Mutating a nanobody against an SCP2 domain

The target is an SCP2 domain-containing protein from Chloroflexota.

Target sequence: MPLTIAELMSKMPGAFLPEKATGVDAVVHFKFTGTEPGEWNATIREGKCEVAQGIPRKEPNMTLTADSADYIKIFTGELDGMKAFMEGKIKLGGDLNLAMKLMQMFKIR

Starting nanobody, numbered sequentially rather than by an antibody scheme: QLQLVESGGGLVQAGGSMRLSCAASRNDEEMLIGWHRQAPGKQRELVAKIFQDYPLYADSVKGRFTISRDNTKNTVYLQMNSLKVEDTAVYYCAARVIKNGQTYWGQGTQVTVSS

Predicted structure:
């Protein structure tokens, strides 16, 4: 069965690599389009990653916008994240250095 | 205002090599910079682009062309090897500034590959 966005987002804290996030204190806003539209947020602080549905409570440090199916493919490793960005399949806003580090903070499933 | 200046075009025999340069008037670490080309009677097409150190190539040039960046000079290079007559086109440097989504184009440089 293919992953849903809700399943993927629930797995993100378990895929989190604290050693890649030393000193990171950030809020990430996810905006999904396509077949599973919705907004989600992640908070990365003190070596922990927490994910919740909805618009972040605090102003986000970065925003990621993508078709839900494309994002699932990135998480599973079917689609390379940097290639997807360069092809326009994901759109990044805000702190681009954080966005590049984010790609390294999670295990590919 | 961002300015892009291409150089390095000209005439070359098939099988030969040529390097194009694109100098940006500002730091390009927040830009997606690349090359497009337009042959007579054809639509402009992507050739290659680079973000930081990550390149992307059109299938038609993979293995023959290499894009690279020199951050100390704000310059992007396109090394074109094993050139074919079909590579004849005006080559345009293009940069997309990520913050505002604006795309800037150079004036173009002619590359002519003779048989």
């Amino acid at each position: 069965m293919p992953l849903t966005i809700a399943e993927l987002m629930s797995k993100m804290p378990g895929a989190f690599l604290p050693e890649k996030a030393t000193g990171v204190d950030a809020v990430v806003h996810f905006k999904f389009t396509g077949t599973e539209p919705g907004e989600w947020n992640a908070t990365i602080r003190e070596g922990k990653c927490e994910v919740a549905q909805g618009i972040p409570r605090k102003e986000p440090n970065m925003t990621l916008t993508a078709d839900s199916a494309d994002y699932i493919k990135i998480f599973t490793g079917e689609l390379d994240g940097m290639k997807a960005f360069m092809e326009g399949k994901i759109k990044l806003g805000g702190d681009l250095n954080l966005a590049m580090k984010l790609m390294q903070m999670f295990k590919i499933r | 205002q961002l300015q892009l200046v291409e150089s390095g075009g000209g005439l070359v025999q098939a099988g030969g090599s040529m390097r194009l340069s694109c100098a940006a008037s500002r730091n390009d670490e927040e830009m997606l910079i690349g090359w497009h080309r337009q042959a007579p009677g054809k639509q402009r097409e992507l050739v290659a682009k680079i973000f930081q150190d990550y390149p992307l190539y059109a299938d038609s040039v993979k293995g023959r062309f290499t894009i690279s960046r020199d951050n100390t000079k704000n310059t992007v290079y396109l090394q074109m090897n094993s050139l074919k007559v079909e590579d004849t086109a005006v080559y345009y440097c293009a940069a997309r500034v990520i913050k505002n989504g604006q795309t800037y184009w150079g004036q173009g440089t002619q590359v002519t590959v003779s048989s």

All the structures and binding effects here are computed predictions, not measurements.

Briefly, what does Q52->L + Y54->L + P55->F do to binding? Prediction: it impairs it. All three mutations sit in the nanobody's CDR2 loop. In the starting design, our first template, Y54 rests against target M82, while Q52 and P55 only graze target M100 and M86, respectively. The mutant makes the loop more hydrophobic but cannot be placed on the target with confidence, so there are no new contacts to compare. The template stays.

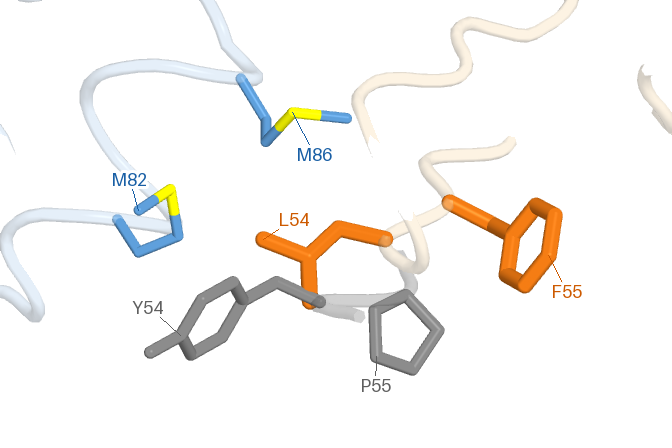
Y54->L + P55->F beside target M82 and M86, with old side chains in gray, new ones in orange and target residues in blue. Each close-up shows one of several predicted models, with close polar atoms joined by dashes; the discussion ignores those that don't recur across predictions.

Gain, loss or no change from F51->P + Y54->N + I98->L? Prediction: a loss. The template's F51 lies against target F85, M86 and M100, and I98 in CDR3 meets target L96. Proline and asparagine strip aromatic rings from CDR2, plausibly leaving too little to cover this hydrophobic surface. No reliable binding position emerges, and the mutations are dropped.

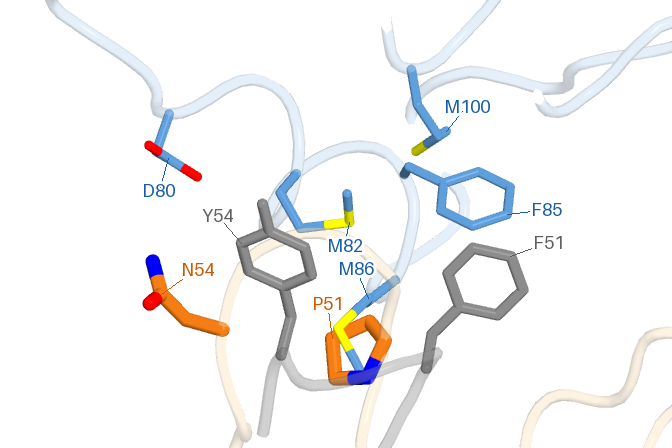
F51->P + Y54->N laid onto the template's pose, near target M82, F85, M86 and M100.

Does F51->Y + Y54->F make this nanobody a weaker binder? Prediction: yes, weaker. The pair in effect moves a hydroxyl group from position 54, by target M82, to position 51, among target F85, M86 and M100. Burying a hydroxyl there could be costly, but the mutant's placement is too uncertain to tell. The template is unchanged.

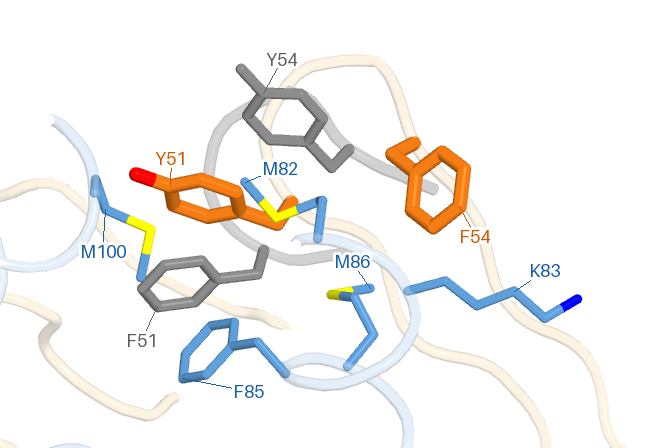
F51->Y + Y54->F with target M82, F85, M86 and M100.

Verdict on L56->Y + T103->D? Prediction: detrimental. The template's L56, in CDR2, leans on target K83 and M86, while T103, in CDR3, has no lasting contact. The mutant adds bulk at one site and negative charge at the other. Without a dependable model of the complex, neither can be singled out, and the mutant is set aside.

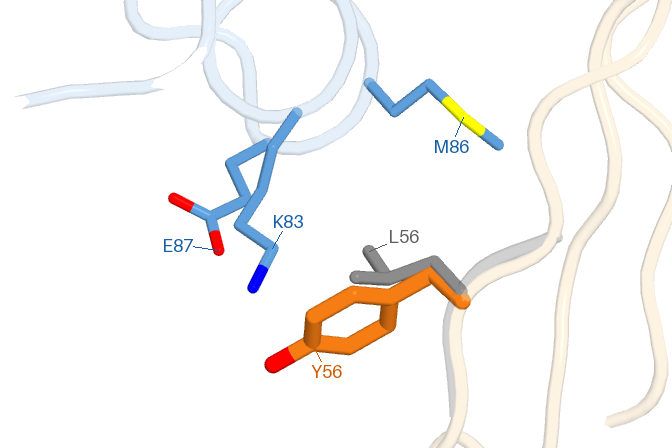
L56->Y laid onto the template's pose, near target K83, M86 and E87.

In short, how does F51->R + Y54->L affect binding? Prediction: little or no effect. The nanobody does shift, though. R51 still lies against target F85 and M86 and hydrogen bonds to the backbone of target F85 and I90, while L54 trades target M82 for F85, L96 and M100. Nanobody Q52 now touches target F85 and bonds to the backbone of target L92.

In exchange, nanobody K49 loses its hydrogen bond to the backbone of target M86, L56 leaves target K83, and I98 leaves target L96. The gains and losses appear to cancel, and the starting design remains the template.

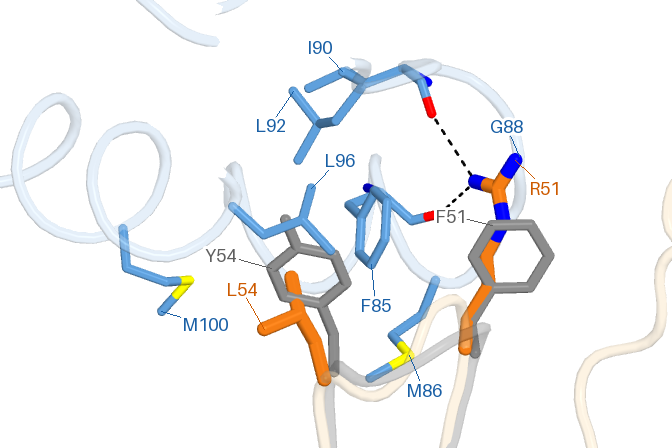
F51->R + Y54->L, with the old binder laid onto the new pose, near target F85, M86, I90, L96 and M100.

Is Q52->R + R96->Y a gain, a loss or no change? Prediction: a large gain. Where Q52 only brushed target M100, the longer R52 hydrogen bonds to target N97, and L32 in CDR1 picks up contact with target F85. Nanobody position 96, in CDR3, has no steady contact before or after. The new hydrogen bond is the most visible explanation, although tyrosine could help indirectly by shaping CDR3. Both mutations enter the template.

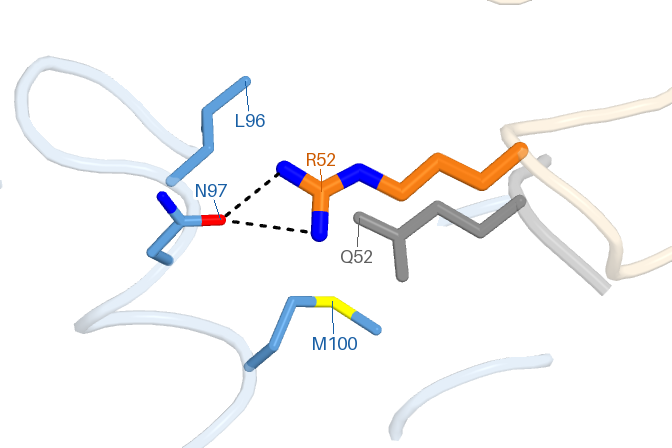
Q52->R with target L96, N97 and M100.

Might R52->L + D53->G + L56->F weaken binding? Prediction: yes, greatly. A leucine side chain cannot reproduce R52's hydrogen bond to target N97. Glycine may loosen CDR2, even though D53 has no steady partner, and phenylalanine changes the shape facing target K83 and M86. The mutant finds no convincing fit and is not kept.

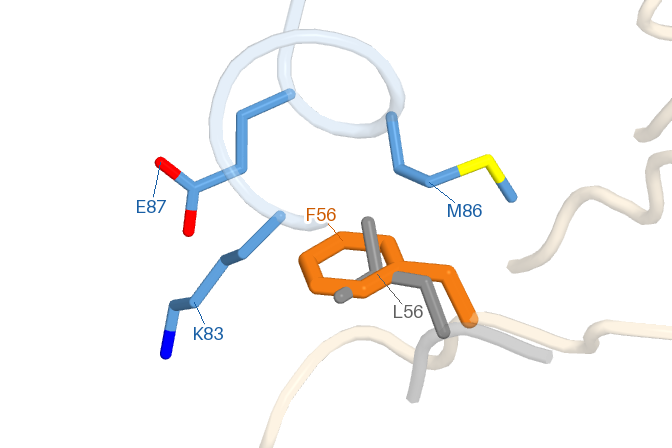
L56->F with target K83, M86 and E87.

What is the verdict on F51->L + G101->E? Prediction: beneficial. L51 stays against target F85 and M86 and touches target L96 in place of M100, so this position can do without a ring. In CDR3, E101 replaces a glycine that had no steady contact, lies along target K91 and G93, and forms a salt bridge with that lysine.

Nanobody Y54 also gains contact with target M86, and Y96 with target F85 and K91. Charge pairing and a better hydrophobic fit may both contribute, and both mutations are carried forward.

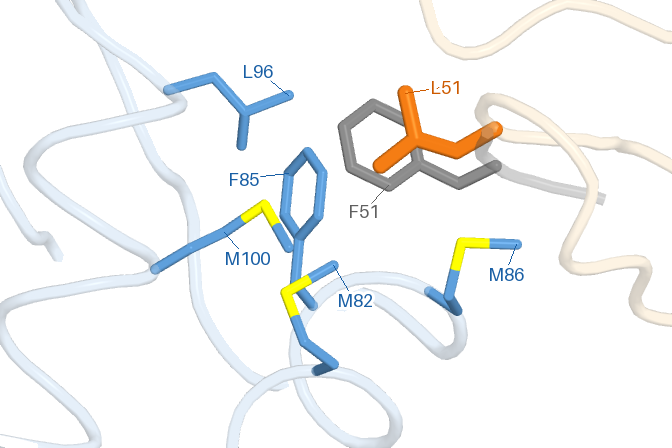
F51->L with target F85, M86, L96 and M100.

Briefly, what happens to binding with Y54->L + K99->L + E101->N? Prediction: it is severely impaired. In the template, Y54 covers target M86, K99 shares a backbone hydrogen bond with target G94, and E101 pairs with target K91. Neutral asparagine cannot make that salt bridge, which is one likely cost, but the mutant has no trustworthy pose to inspect. The template stands.

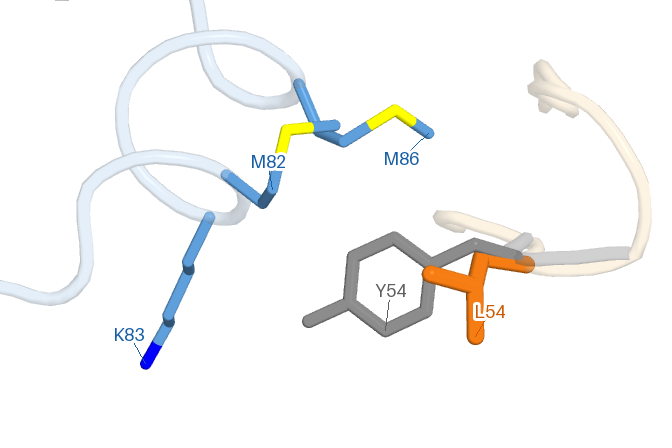
Y54->L laid onto the template's pose, near target M82, K83 and M86.

Gain, loss or no change from R52->A + K99->Q? Prediction: a large loss. Alanine removes the group that bonds to target N97, whereas glutamine could in principle keep the backbone bond to target G94. That points toward position 52, though the mutations are not tested separately and each removes a positive charge. The mutant lacks a clear binding position and is discarded.

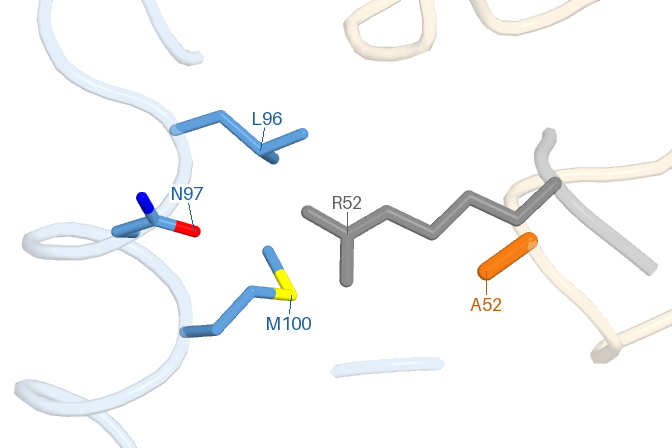
R52->A with target L96, N97 and M100.

Would I50->F + Y54->D give a weaker binder? Prediction: yes, much weaker. The template's I50 hardly reaches target M86, so a bulky ring there may disturb the nanobody's own packing. Aspartate puts a charge where Y54 covered that same nonpolar methionine. Both explanations are inferences, since the complex is not modelled confidently, and neither mutation is kept.

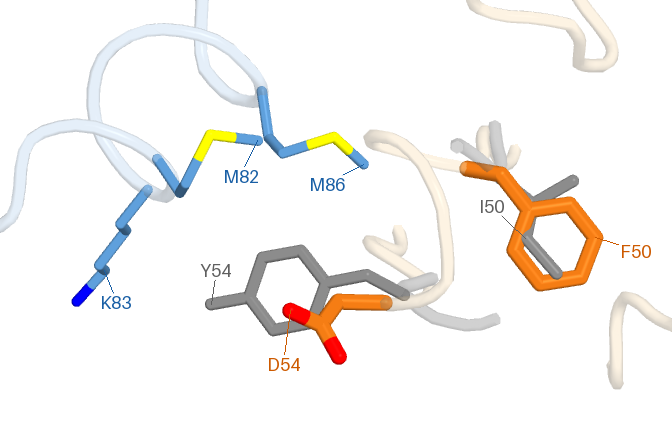
I50->F + Y54->D laid onto the template's pose, near target M82, K83 and M86.

Verdict on M31->I + I98->V + K99->P? Prediction: strongly detrimental. M31 in CDR1 has no steady contact, but nanobody I98 nestles against target F85, L92, G93 and L96, and both I98 and K99 bond backbone to backbone with target G94. Valine offers less surface, while proline restricts the backbone and lacks an amide hydrogen, so this pairing probably suffers. No reliable pose results, and the template holds.

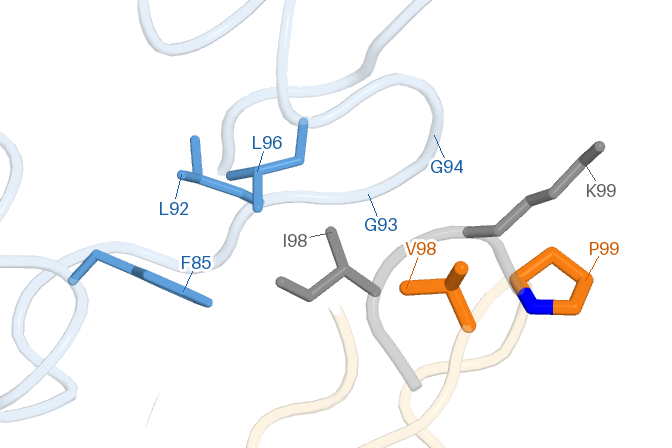
I98->V + K99->P laid onto the template's pose, near target F85, G93, G94 and L96.

In brief, what does E30->L + R52->F + K99->G do to binding? Prediction: it impairs it badly. E30 in CDR1 touches target L96, a reasonable neighbor for leucine. However, phenylalanine gives up the hydrogen bond to target N97, and glycine may loosen the backbone that meets target G94. The mutant cannot be positioned with confidence and is left behind.

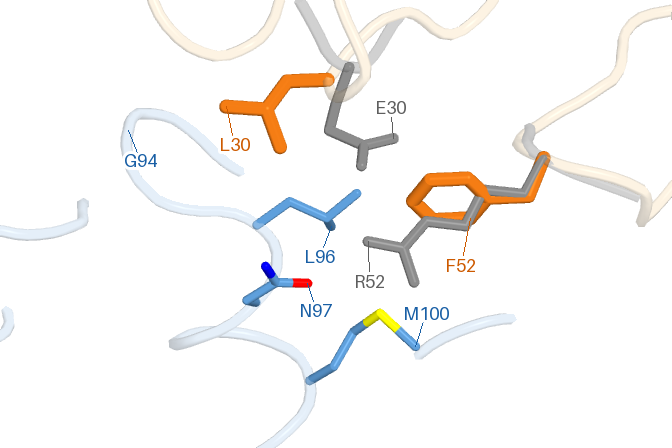
E30->L + R52->F laid onto the template's pose, near target L96, N97 and M100.

Does K49->Y + L56->H + E101->V bring a gain, a loss or no change? Prediction: a large loss. The template's K49 hydrogen bonds to the backbone of target M86, L56 rests on target M86 and E87, and E101 pairs with target K91. Replacing charged anchors in both CDR2 and CDR3 is a plausible cause, though no dependable pose confirms it. The template stays.

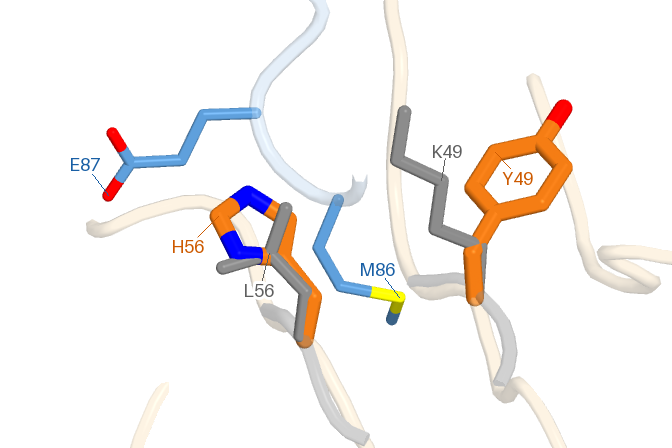
K49->Y + L56->H laid onto the template's pose, near target M86 and E87.

Is the nanobody a weaker binder with L51->R + Y54->W? Prediction: yes, far weaker. Arginine brings charge to L51's place among target F85, M86 and L96, and tryptophan enlarges the ring beside target M86. R51 was tolerated earlier, but alongside L54 and in a shifted pose. That adjustment may be unavailable here, where no convincing fit appears. Neither mutation is retained.

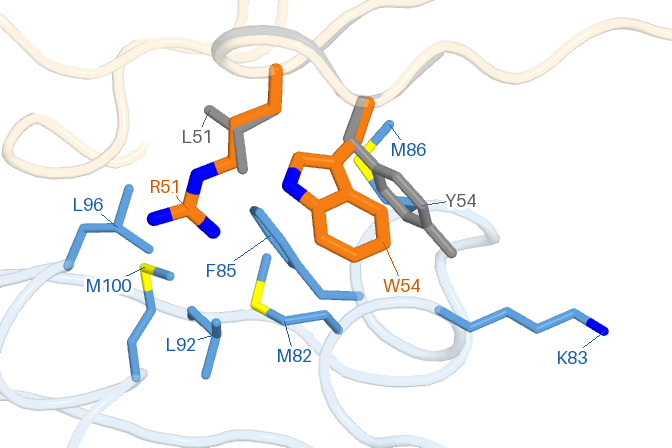
L51->R + Y54->W laid onto the template's pose, near target M82, F85, M86 and L96.

And the verdict on Y54->L + L56->R + E101->D? Prediction: highly detrimental. The mutant loses a ring next to target M86 and places a charge where L56 met target M86 and E87. Aspartate keeps E101's negative charge but is shorter, and may struggle to reach target K91. With the placement uncertain, these effects cannot be separated, and the template is unchanged.

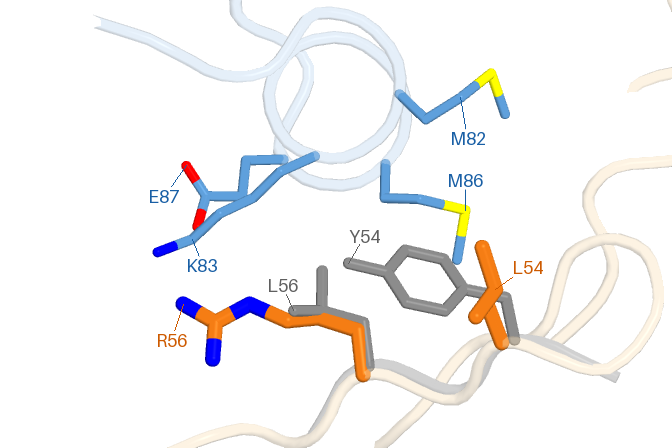
Y54->L + L56->R laid onto the template's pose, near target M82, K83, M86 and E87.

Briefly, how does P55->T + L56->Y + K99->R affect binding? Prediction: it improves it greatly. Each position keeps its partners: T55 skims target M86, Y56 lies on target M86 and E87, and R99 holds the backbone bond to target G94. Nearby, nanobody Y54 gains contact with target M100.

These contacts do not fully explain so large an effect. Tyrosine may cover the helix more broadly, and removing proline may let CDR2 settle. L56->Y also appeared in an earlier losing mutant, a reminder that a group's result need not apply to each member. All three mutations join the template.

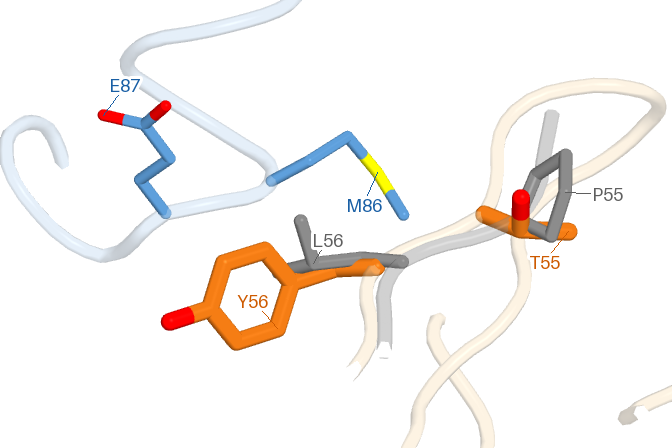
P55->T + L56->Y with target M86 and E87.

Gain, loss or no change from I98->V + R99->P? Prediction: a large loss. The template's I98 fits against target F85, G93 and L96, and both mutated positions make backbone bonds to target G94. Valine and proline again leave no reliable pose, this time without a CDR1 mutation. That implicates this stretch of CDR3 more firmly, without saying which mutation matters more. The template stands.

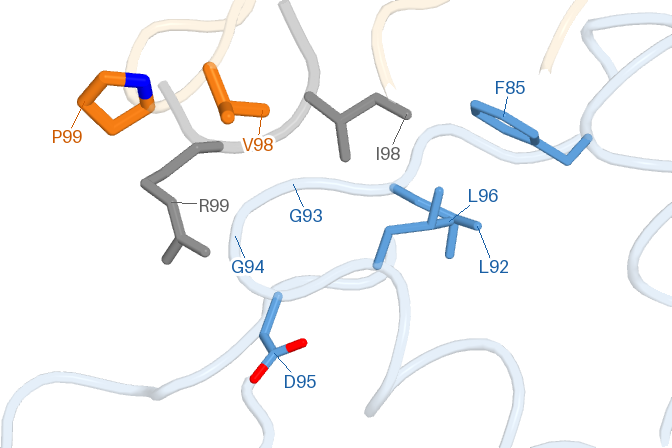
I98->V + R99->P laid onto the template's pose, near target F85, G93, G94 and L96.

Could T55->F + Y56->N make for a weaker binder? Prediction: yes, weaker. Despite its size, F55 only grazes target M86, as threonine did. The small, polar N56 scarcely reaches target M86 and E87, where tyrosine made close contact. That lost packing is the likeliest cause, and the mutant is not adopted.

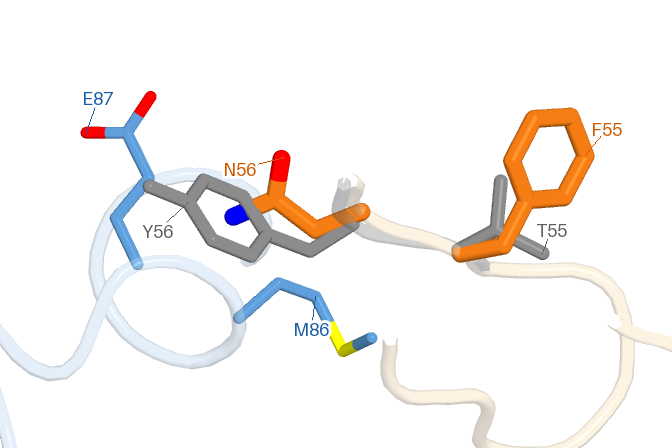
T55->F + Y56->N with target M86 and E87.

The best design overall carries F51->L + Q52->R + P55->T + L56->Y + R96->Y + K99->R + G101->E. It is predicted to bind far better than the starting nanobody, and its interface is modelled with confidence.

Final sequence: QLQLVESGGGLVQAGGSMRLSCAASRNDEEMLIGWHRQAPGKQRELVAKILRDYTYYADSVKGRFTISRDNTKNTVYLQMNSLKVEDTAVYYCAAYVIRNEQTYWGQGTQVTVSS

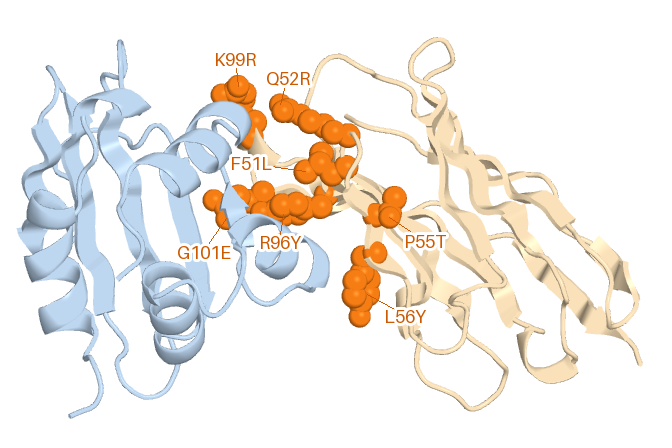
The whole final complex, with the target in pale blue, the nanobody in pale orange and the side chains that differ from the start as orange spheres.

So what does this target want from a binder? The predictions favor hydrophobic cover for the helical surface formed by target M82, F85, M86, L96 and M100. Nanobody L32, L51 and I98 supply aliphatic side chains around target F85, while Y54 and Y56 lay rings against target M86. Nanobody Y96 adds a ring against target F85 and K91, and E30 touches target L96.

Around that patch, they favor well-placed polar partners: lysine at nanobody position 49 for the backbone of target M86, arginine at 52 for target N97, tyrosine at 96 for the backbone of target L92, and glutamate at 101 for target K91. Nanobody positions 98 and 99 should keep a backbone that can pair with target G94, as they do with isoleucine followed by lysine or arginine.

The predictions argue against giving up R52 or E101, combining valine at 98 with proline at 99, or putting small polar residues at 54 or 56. Adding hydrophobic bulk indiscriminately does not help either. Because every mutant changes several residues, these preferences are best supported in the combinations seen here.